Side-chain replacements in a nanobody against CutA

The starting design is a 114-residue nanobody (VHH) modelled against the divalent-cation tolerance protein CutA from Beijerinckiaceae. Nothing here is measured: every structure and every effect on binding comes from a model. Each chain is numbered sequentially, without an antibody numbering scheme.

Target sequence: MPTPFALVMTTCGDEANASLIATRLVEKRLAACVQMFQIASVYRWEGAVQRANEWMLLCKIRASDYAMVEAAIRAEHTYSNPEIIEIGIEKGAQAYLDWLLIVTKGA

Starting binder: DVQLQESGGGLVQAGGSLRLSCAASGSTSSIEVMGWWRQAPGKEREFVARIFDDGDIYLADSVKGRFTISIDSAENTLALQMNRLKPEDTAVYYCFALSKSLYWGQGTQVTVSS

Folding the sequences together gives this model.
Amino acid sequence: MPTPFALVMTTCGDEANASLIATRLVEKRLAACVQMFQIASVYRWEGAVQRANEWMLLCKIRASDYAMVEAAIRAEHTYSNPEIIEIGIEKGAQAYLDWLLIVTKGA
Amino acid sequence: DVQLQESGGGLVQAGGSLRLSCAASGSTSSIEVMGWWRQAPGKEREFVARIFDDGDIYLADSVKGRFTISIDSAENTLALQMNRLKPEDTAVYYCFALSKSLYWGQGTQVTVSS
Repeated sequence: MPTPFALVMTTCGDEANASLIATRLVEKRLAACVQMFQIASVYRWEGAVQRANEWMLLCKIRASDYAMVEAAIRAEHTYSNPEIIEIGIEKGAQAYLDWLLIVTKGA
Repeated sequence: DVQLQESGGGLVQAGGSLRLSCAASGSTSSIEVMGWWRQAPGKEREFVARIFDDGDIYLADSVKGRFTISIDSAENTLALQMNRLKPEDTAVYYCFALSKSLYWGQGTQVTVSS
């Protein structure tokens, strides 16, 4: 059975916005932790392949909090249609999963 | 380091009540979260309840409406009031505290007879 936890991915155009979102999620106890790193994105736009440097956020959440997590991300996100997707966590080290549950609020 | 000592376990009939206590000592000023887990024989451990240092409470669905968690910050004592106990609540109950690390007590046995 999958765990009650999920990884939410969202992509920001700059570090300041990524940091703000990450901080909000942890402060609200919606995410146990948020990992941030630079990415290179390749995508099609206006008939051409485009490249951009962006920031990826990996947010460890309770799956039951997804709607609140999405709302908190949208409240601070600078993109009009941001990437926000959830991936269920199928397995994890039990001590780490225990920590996730302990530090998050829960709906 | 934090040391945790549970007390208050015992044998009780279904429908009855018990109050568990957990006294924290050592480096207690940095504790952010305290709470309870339980483990029944032959089963995986199960989260019960936790309370943040700002008073925010979370209880597992299986105990909502029956269990109450509280902390006496002057005494550094965590309590779990368990009402309307069921045989399914039979387990060893472990106190935990989160600060720099996750610390555990030794456990106290709760047995609910039918």

The binder sits on a helix near the end of the target chain. Its Val33, Phe96 and Leu102 gather around target Ile102, its framework Phe47 rests on target Leu101, and its framework Trp37 and Arg45 meet target Asp98. CDR2 faces a basic patch, made of target Arg29 and Lys105 in loops and Arg62 in a strand. Each mutant is built on and compared with the best design so far, called the template.

1. Is the binder predicted to bind the target better with Asp56Leu + Tyr58Phe + Phe96Val? Prediction: No, far worse. In CDR2, Asp56 forms salt bridges with target Arg29 and Lys105, and Tyr58 hydrogen-bonds to target Arg62. The replacements remove both polar groups and shrink the CDR3 side chain lying against target Ile102. The mutant has no reliable pose, and any of these losses could be responsible.

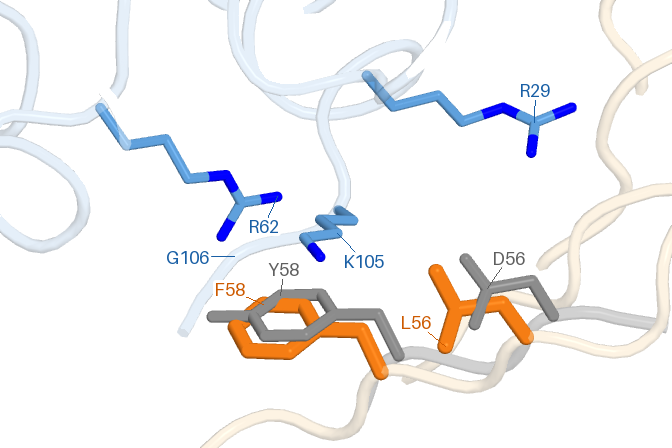
Tyr58Phe and Asp56Leu near target Arg29, Arg62 and Lys105, with old side chains gray, new ones orange and target residues blue. In every panel, a dashed line is a polar contact in that particular model; the text counts only contacts that most of the models share.

2. Can you tell me whether Arg50Tyr + Leu98Tyr improves the predicted affinity? Prediction: No, affinity is about steady. In CDR2, Tyr50 exchanges a like-charge approach to target Arg62 for a hydrogen bond, and still bonds to the target backbone. In CDR3, Tyr98 settles against target Trp99 and Ile102, which leucine only grazes. However, binder Val33 and Trp37 lose contacts with the helix, so gains and losses may cancel. The template stays.

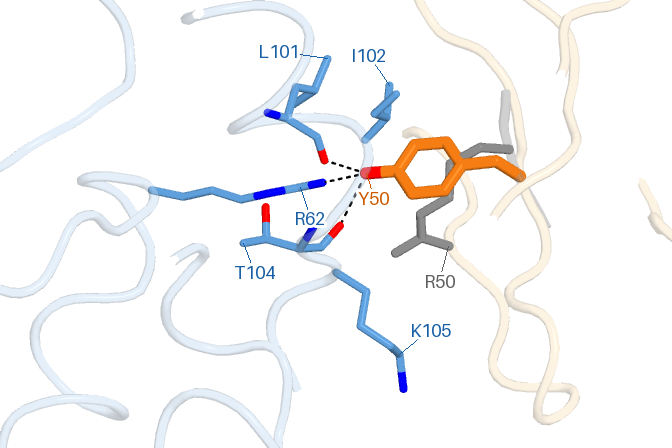
Arg50Tyr with target Arg62, Leu101, Ile102, Thr104 and Lys105.

3. What consequence does Leu102Trp have for modelled binding? Prediction: Binding becomes stronger. This CDR3 leucine reaches only target Ile102, whereas tryptophan covers target Trp99 too. Binder Phe47 and Arg50 also gain packing against target Ile102. The broad indole ring probably buries more of the helix's hydrophobic face. This mutant becomes the template.

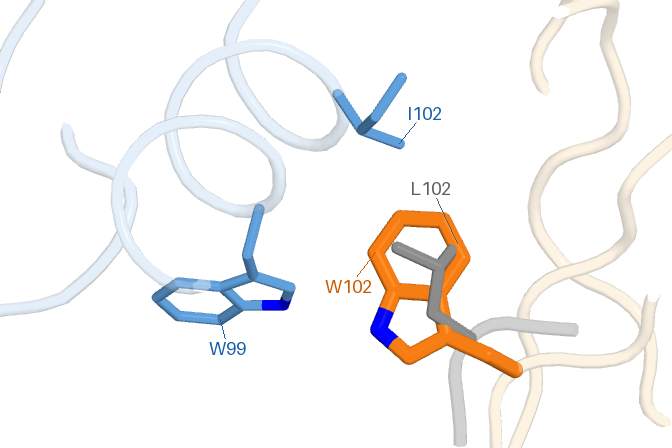
Leu102Trp beside target Trp99 and Ile102.

4. By your best estimate, does Arg50Tyr + Phe52Gln + Phe96Leu strengthen, weaken or preserve binding? Prediction: Weakens it greatly, by this estimate. No dependable pose emerges. In the template, Phe52 of CDR2 lies against target Arg29 and Val103, and Phe96 against target Ile102. Since Tyr50 is tolerated in mutant 2, losing these two rings is the likelier cause.

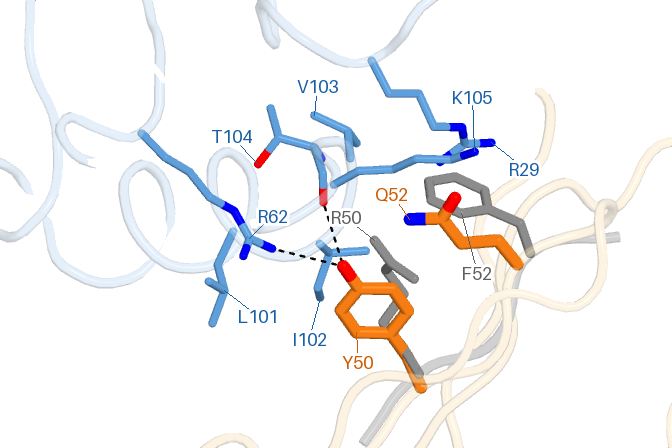
Arg50Tyr and Phe52Gln near target Arg29, Arg62, Ile102 and Val103.

5. What verdict would you give Tyr58Gly for predicted binding? Prediction: Neutral; binding is roughly flat. Glycine gives up the tyrosine's hydrogen bond and packing with target Arg62, while binder Asp56 gains contact with target Lys105. The tyrosine seems to contribute little on balance. The template is kept.

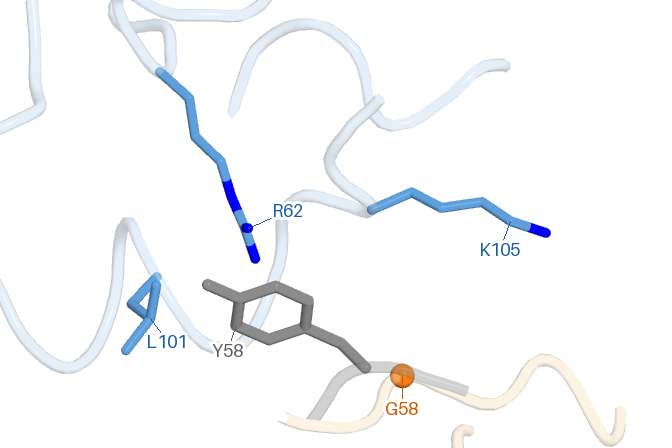
Tyr58Gly with target Arg62, Leu101 and Lys105.

6. Is binding expected to be better with Asp54Arg + Tyr58Phe + Phe96Leu? Prediction: No, much worse. The model cannot place this mutant with confidence. Asp54 in CDR2 pairs with target Arg29, so arginine would turn attraction into repulsion. Because the whole Tyr58 side chain is dispensable, suspicion falls mainly on this charge reversal and the loss of Phe96.

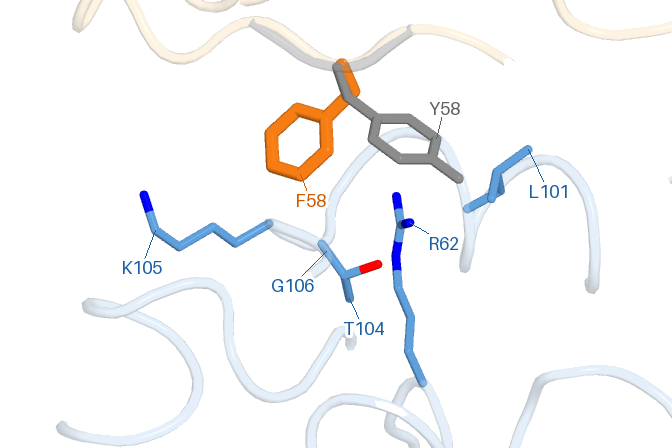
Tyr58Phe near target Arg62 and Lys105, with the mutant laid onto the earlier design's pose.

7. Could you say whether Phe52Leu + Asp56Ile + Trp102Phe improves computed affinity? Prediction: No, affinity drops sharply. The pose becomes uncertain. Isoleucine cannot make the salt bridges of Asp56, and the other replacements offer less surface to target Val103, Trp99 and Ile102. Their separate effects are unknown.

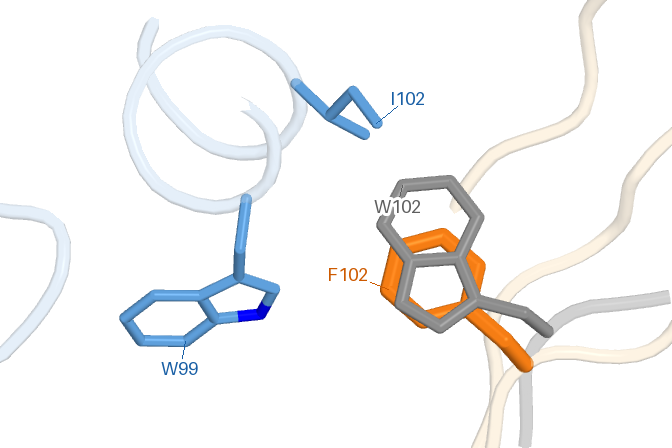
Trp102Phe beside target Trp99 and Ile102.

8. What consequence does Arg50Glu + Asp53Trp + Asp56Tyr have for predicted binding? Prediction: Binding becomes weaker. No trustworthy pose is found for this CDR2 mutant. Glutamate might seem suited to nearby target Arg62, but it cannot donate the hydrogen bonds that Arg50 gives to the target backbone. The Asp56 charge also goes, and a bulky ring replaces Asp53, which only brushes target Arg29.

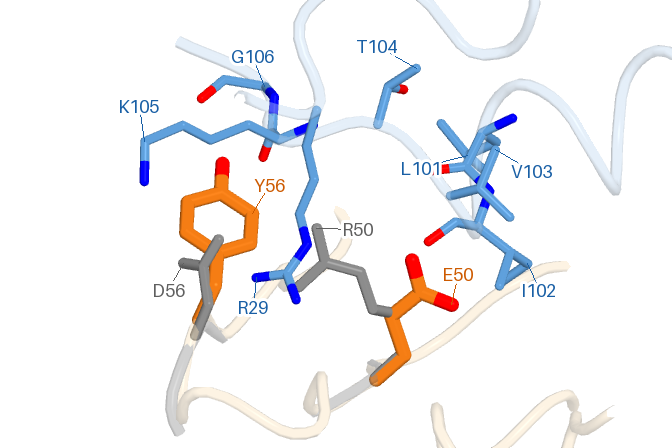
Asp56Tyr and Arg50Glu near target Arg29, Ile102, Thr104 and Lys105, with the mutant laid onto the earlier design's pose.

9. Would you estimate that Phe52Ser + Asp56His + Leu98Arg strengthens, weakens or preserves binding? Prediction: Weakens it severely, by this estimate. The mutant lacks a convincing pose. Serine is too small to cover target Val103 as Phe52 does, histidine removes an acid from the basic patch, and arginine brings charge beside target Trp99 and Ile102. All three may contribute.

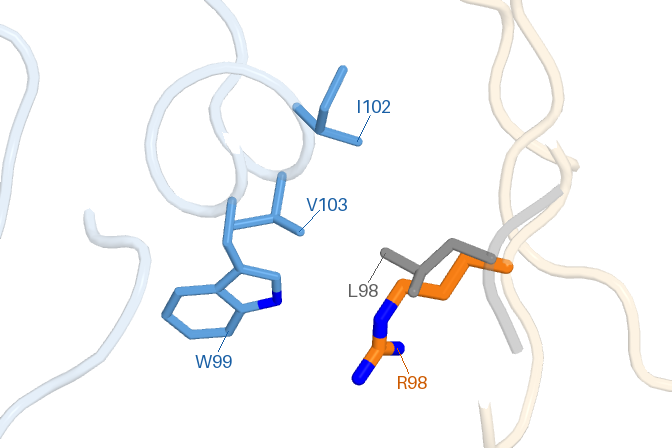
Leu98Arg near target Trp99, Ile102 and Val103, with the mutant laid onto the earlier design's pose.

10. What is your verdict on Phe52Met + Tyr58Glu for modelled binding? Prediction: Favourable; binding goes up. Flexible Met52 keeps the contacts with target Arg29 and Val103 and extends to target Thr104 and Lys105. Glu58 makes a salt bridge with target Arg62 in place of a neutral hydrogen bond. Binder Asp54 and Asp56 lose their bridges to target Arg29, with Asp54 turning to target Lys105. Better packing and charge pairing may both help, though neither replacement is tested alone. Both enter the template.

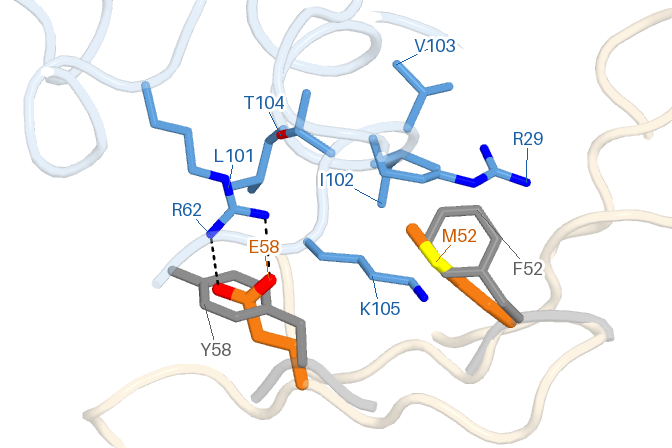
Phe52Met and Tyr58Glu with target Arg29, Arg62, Val103, Thr104 and Lys105.

11. Does the binder bind better in the model with Glu32Phe + Asp54Ser? Prediction: No, far worse. In the template, Glu32 of CDR1 pairs with target Arg29, and Asp54 with target Lys105. Phe32 instead touches target Val103, and Ser54 hydrogen-bonds to target Arg29. These contacts apparently cannot make up for the lost charge pairs.

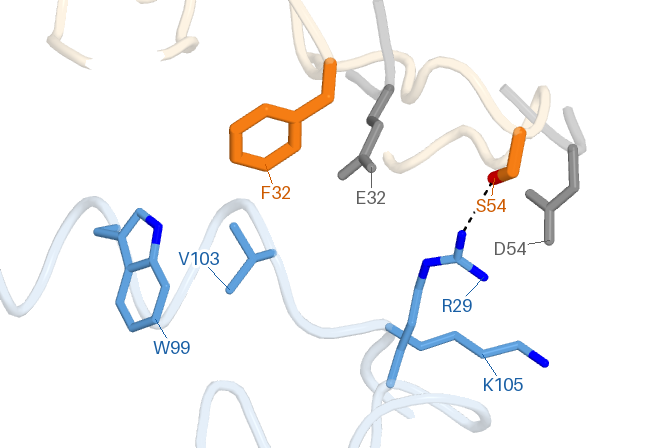
Glu32Phe and Asp54Ser with target Arg29, Trp99, Val103 and Lys105.

12. Can you tell me whether Val33Ala + Asp53Asn + Lys100Ser improves predicted affinity? Prediction: Yes, affinity improves. Ala33 in CDR1 has less contact with target Ile102 than valine, and neither Asn53 in CDR2 nor Ser100 in CDR3 touches the target consistently. Elsewhere, binder Trp37 gains target Leu101, while Arg50 regains a backbone hydrogen bond to target Ile102 and trades target Arg62 for Arg29 as its like-charged neighbour. The binder may seat better, but the replaced residues' own contacts do not explain the gain. All three are carried forward.

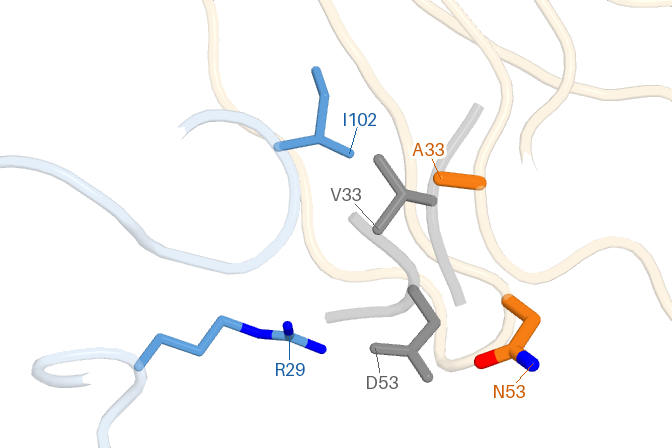
Val33Ala and Asp53Asn near target Arg29 and Ile102.

13. What consequence does Asp56Ala + Phe96Leu have for computed binding? Prediction: Binding becomes much weaker. No reliable pose remains. In this template Asp56 bridges both target Arg29 and Lys105, which alanine cannot do, and Leu96 offers target Ile102 a smaller surface. Either loss could be decisive.

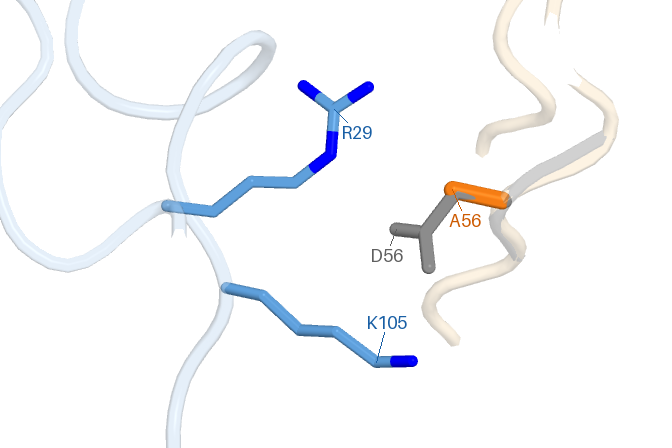
Asp56Ala near target Arg29 and Lys105, with the mutant laid onto the earlier design's pose.

14. What is your best estimate of how Ile57Val + Leu98Asn affects binding? Prediction: Roughly preserves it, by this estimate. Position 57 in CDR2 bonds to target Lys105 through its backbone, which valine retains. Asn98 touches target Ile102, whereas Leu98 touches target Trp99, and binder Phe47 and Met52 slip off target Ile102. Both positions seem to allow some variation. The template is unchanged.

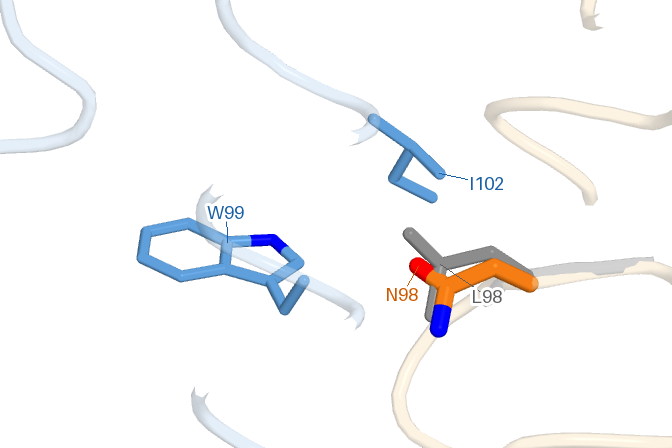
Leu98Asn beside target Trp99 and Ile102.

15. What verdict would you give Asp54Asn + Asp56Ser + Leu98Ala for predicted binding? Prediction: Unfavourable; binding goes down steeply. The model finds no secure placement. Asparagine and serine can hydrogen-bond, but lack the charge that draws the aspartates to target Arg29 and Lys105. That probably matters more than shortening Leu98, which can give way to asparagine without evident cost.

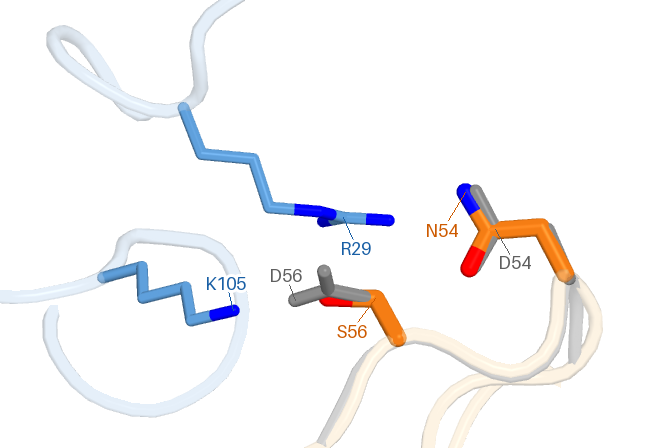
Asp56Ser and Asp54Asn near target Arg29 and Lys105, with the mutant laid onto the earlier design's pose.

16. Is the binder expected to bind better with Asp54Trp + Leu98Met? Prediction: No, much worse. Met98 keeps target Trp99 and adds target Ile102, but Trp54 only skims target Arg29, where aspartate forms a salt bridge. Binder Met52 loses target Arg29 and Val103, and Ile57 loses its backbone bond to target Lys105. This loosening of CDR2 points toward the tryptophan.

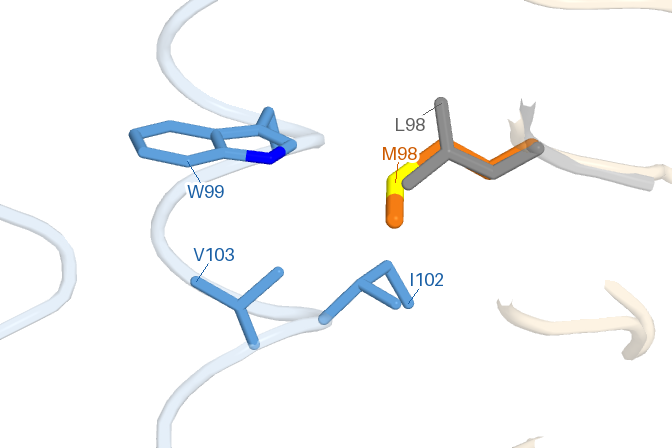
Leu98Met with target Trp99, Ile102 and Val103.

17. Could you say whether Met52Glu + Phe96Leu improves modelled affinity? Prediction: No, affinity drops sharply. Glu52 gains a salt bridge with target Arg29 but abandons methionine's packing on target Ile102 and Val103. Leu96 still touches target Ile102, yet binder Phe47 and Arg50 no longer pack there, and Asp54 switches from target Arg29 to Lys105. The added acid seemingly cannot offset the poorer hydrophobic fit.

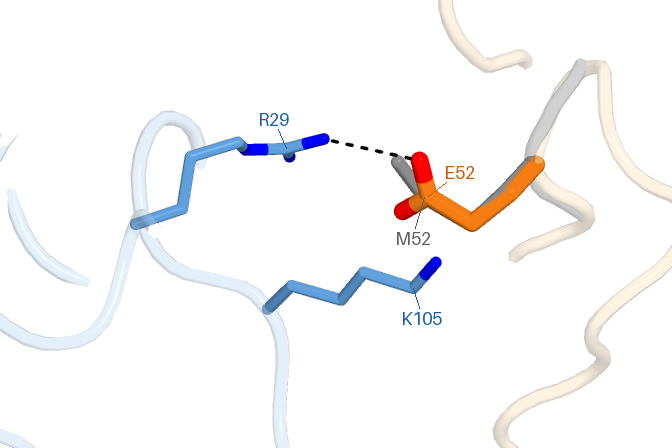
Met52Glu near target Arg29 and Lys105, with the old binder laid onto the new pose.

18. What consequence does Arg50Leu + Asp54Ala + Phe96Leu have for predicted binding? Prediction: Binding becomes far weaker. The pose is unresolved. Leu50 cannot donate side-chain hydrogen bonds to the backbone of target Ile102 and Thr104, Ala54 cannot pair with target Arg29, and the Phe96 ring is gone. The blame cannot be apportioned.

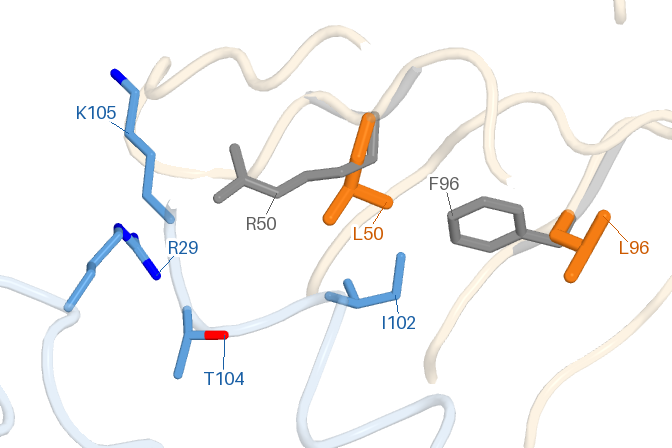
Arg50Leu and Phe96Leu near target Arg29, Ile102, Thr104 and Lys105, with the mutant laid onto the earlier design's pose.

The best design overall is mutant 12, carrying Val33Ala + Phe52Met + Asp53Asn + Tyr58Glu + Lys100Ser + Leu102Trp. It is predicted to bind far better than the starting design, with moderate confidence in its interface.

Final binder: DVQLQESGGGLVQAGGSLRLSCAASGSTSSIEAMGWWRQAPGKEREFVARIMNDGDIELADSVKGRFTISIDSAENTLALQMNRLKPEDTAVYYCFALSSSWYWGQGTQVTVSS

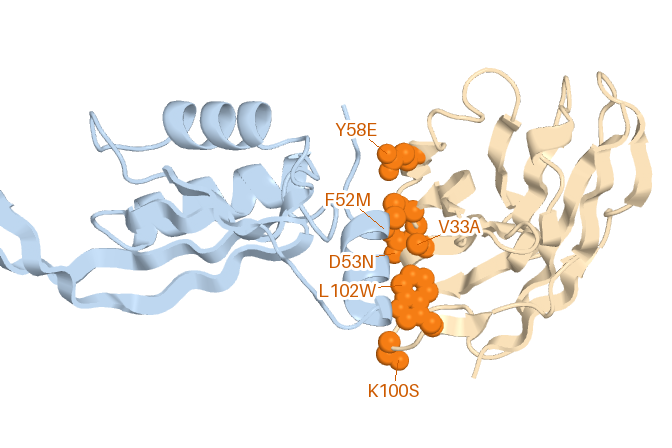
The whole final complex, with the target pale blue, the binder pale orange and side chains that differ from the start as orange spheres.

The predictions favour hydrophobic cover over the target helix at Trp99, Leu101, Ile102 and Val103. The binder supplies it through Trp37, Phe47, Met52, Phe96 and Trp102, the last being the only gain traced to a single replacement. Its Arg45 pairs with target Asp98, and position 50 appears to suit a hydrogen-bond donor facing the target backbone.

Beside the helix, the predictions favour acids: binder Asp54 and Asp56 against target Arg29 and Lys105, and Glu58 against target Arg62. Positions 57 and 98 look more forgiving. The results argue against removing either aspartate, making position 52 polar or shrinking Phe96. Every mutant with such a change is predicted to bind worse, although each also carries other replacements.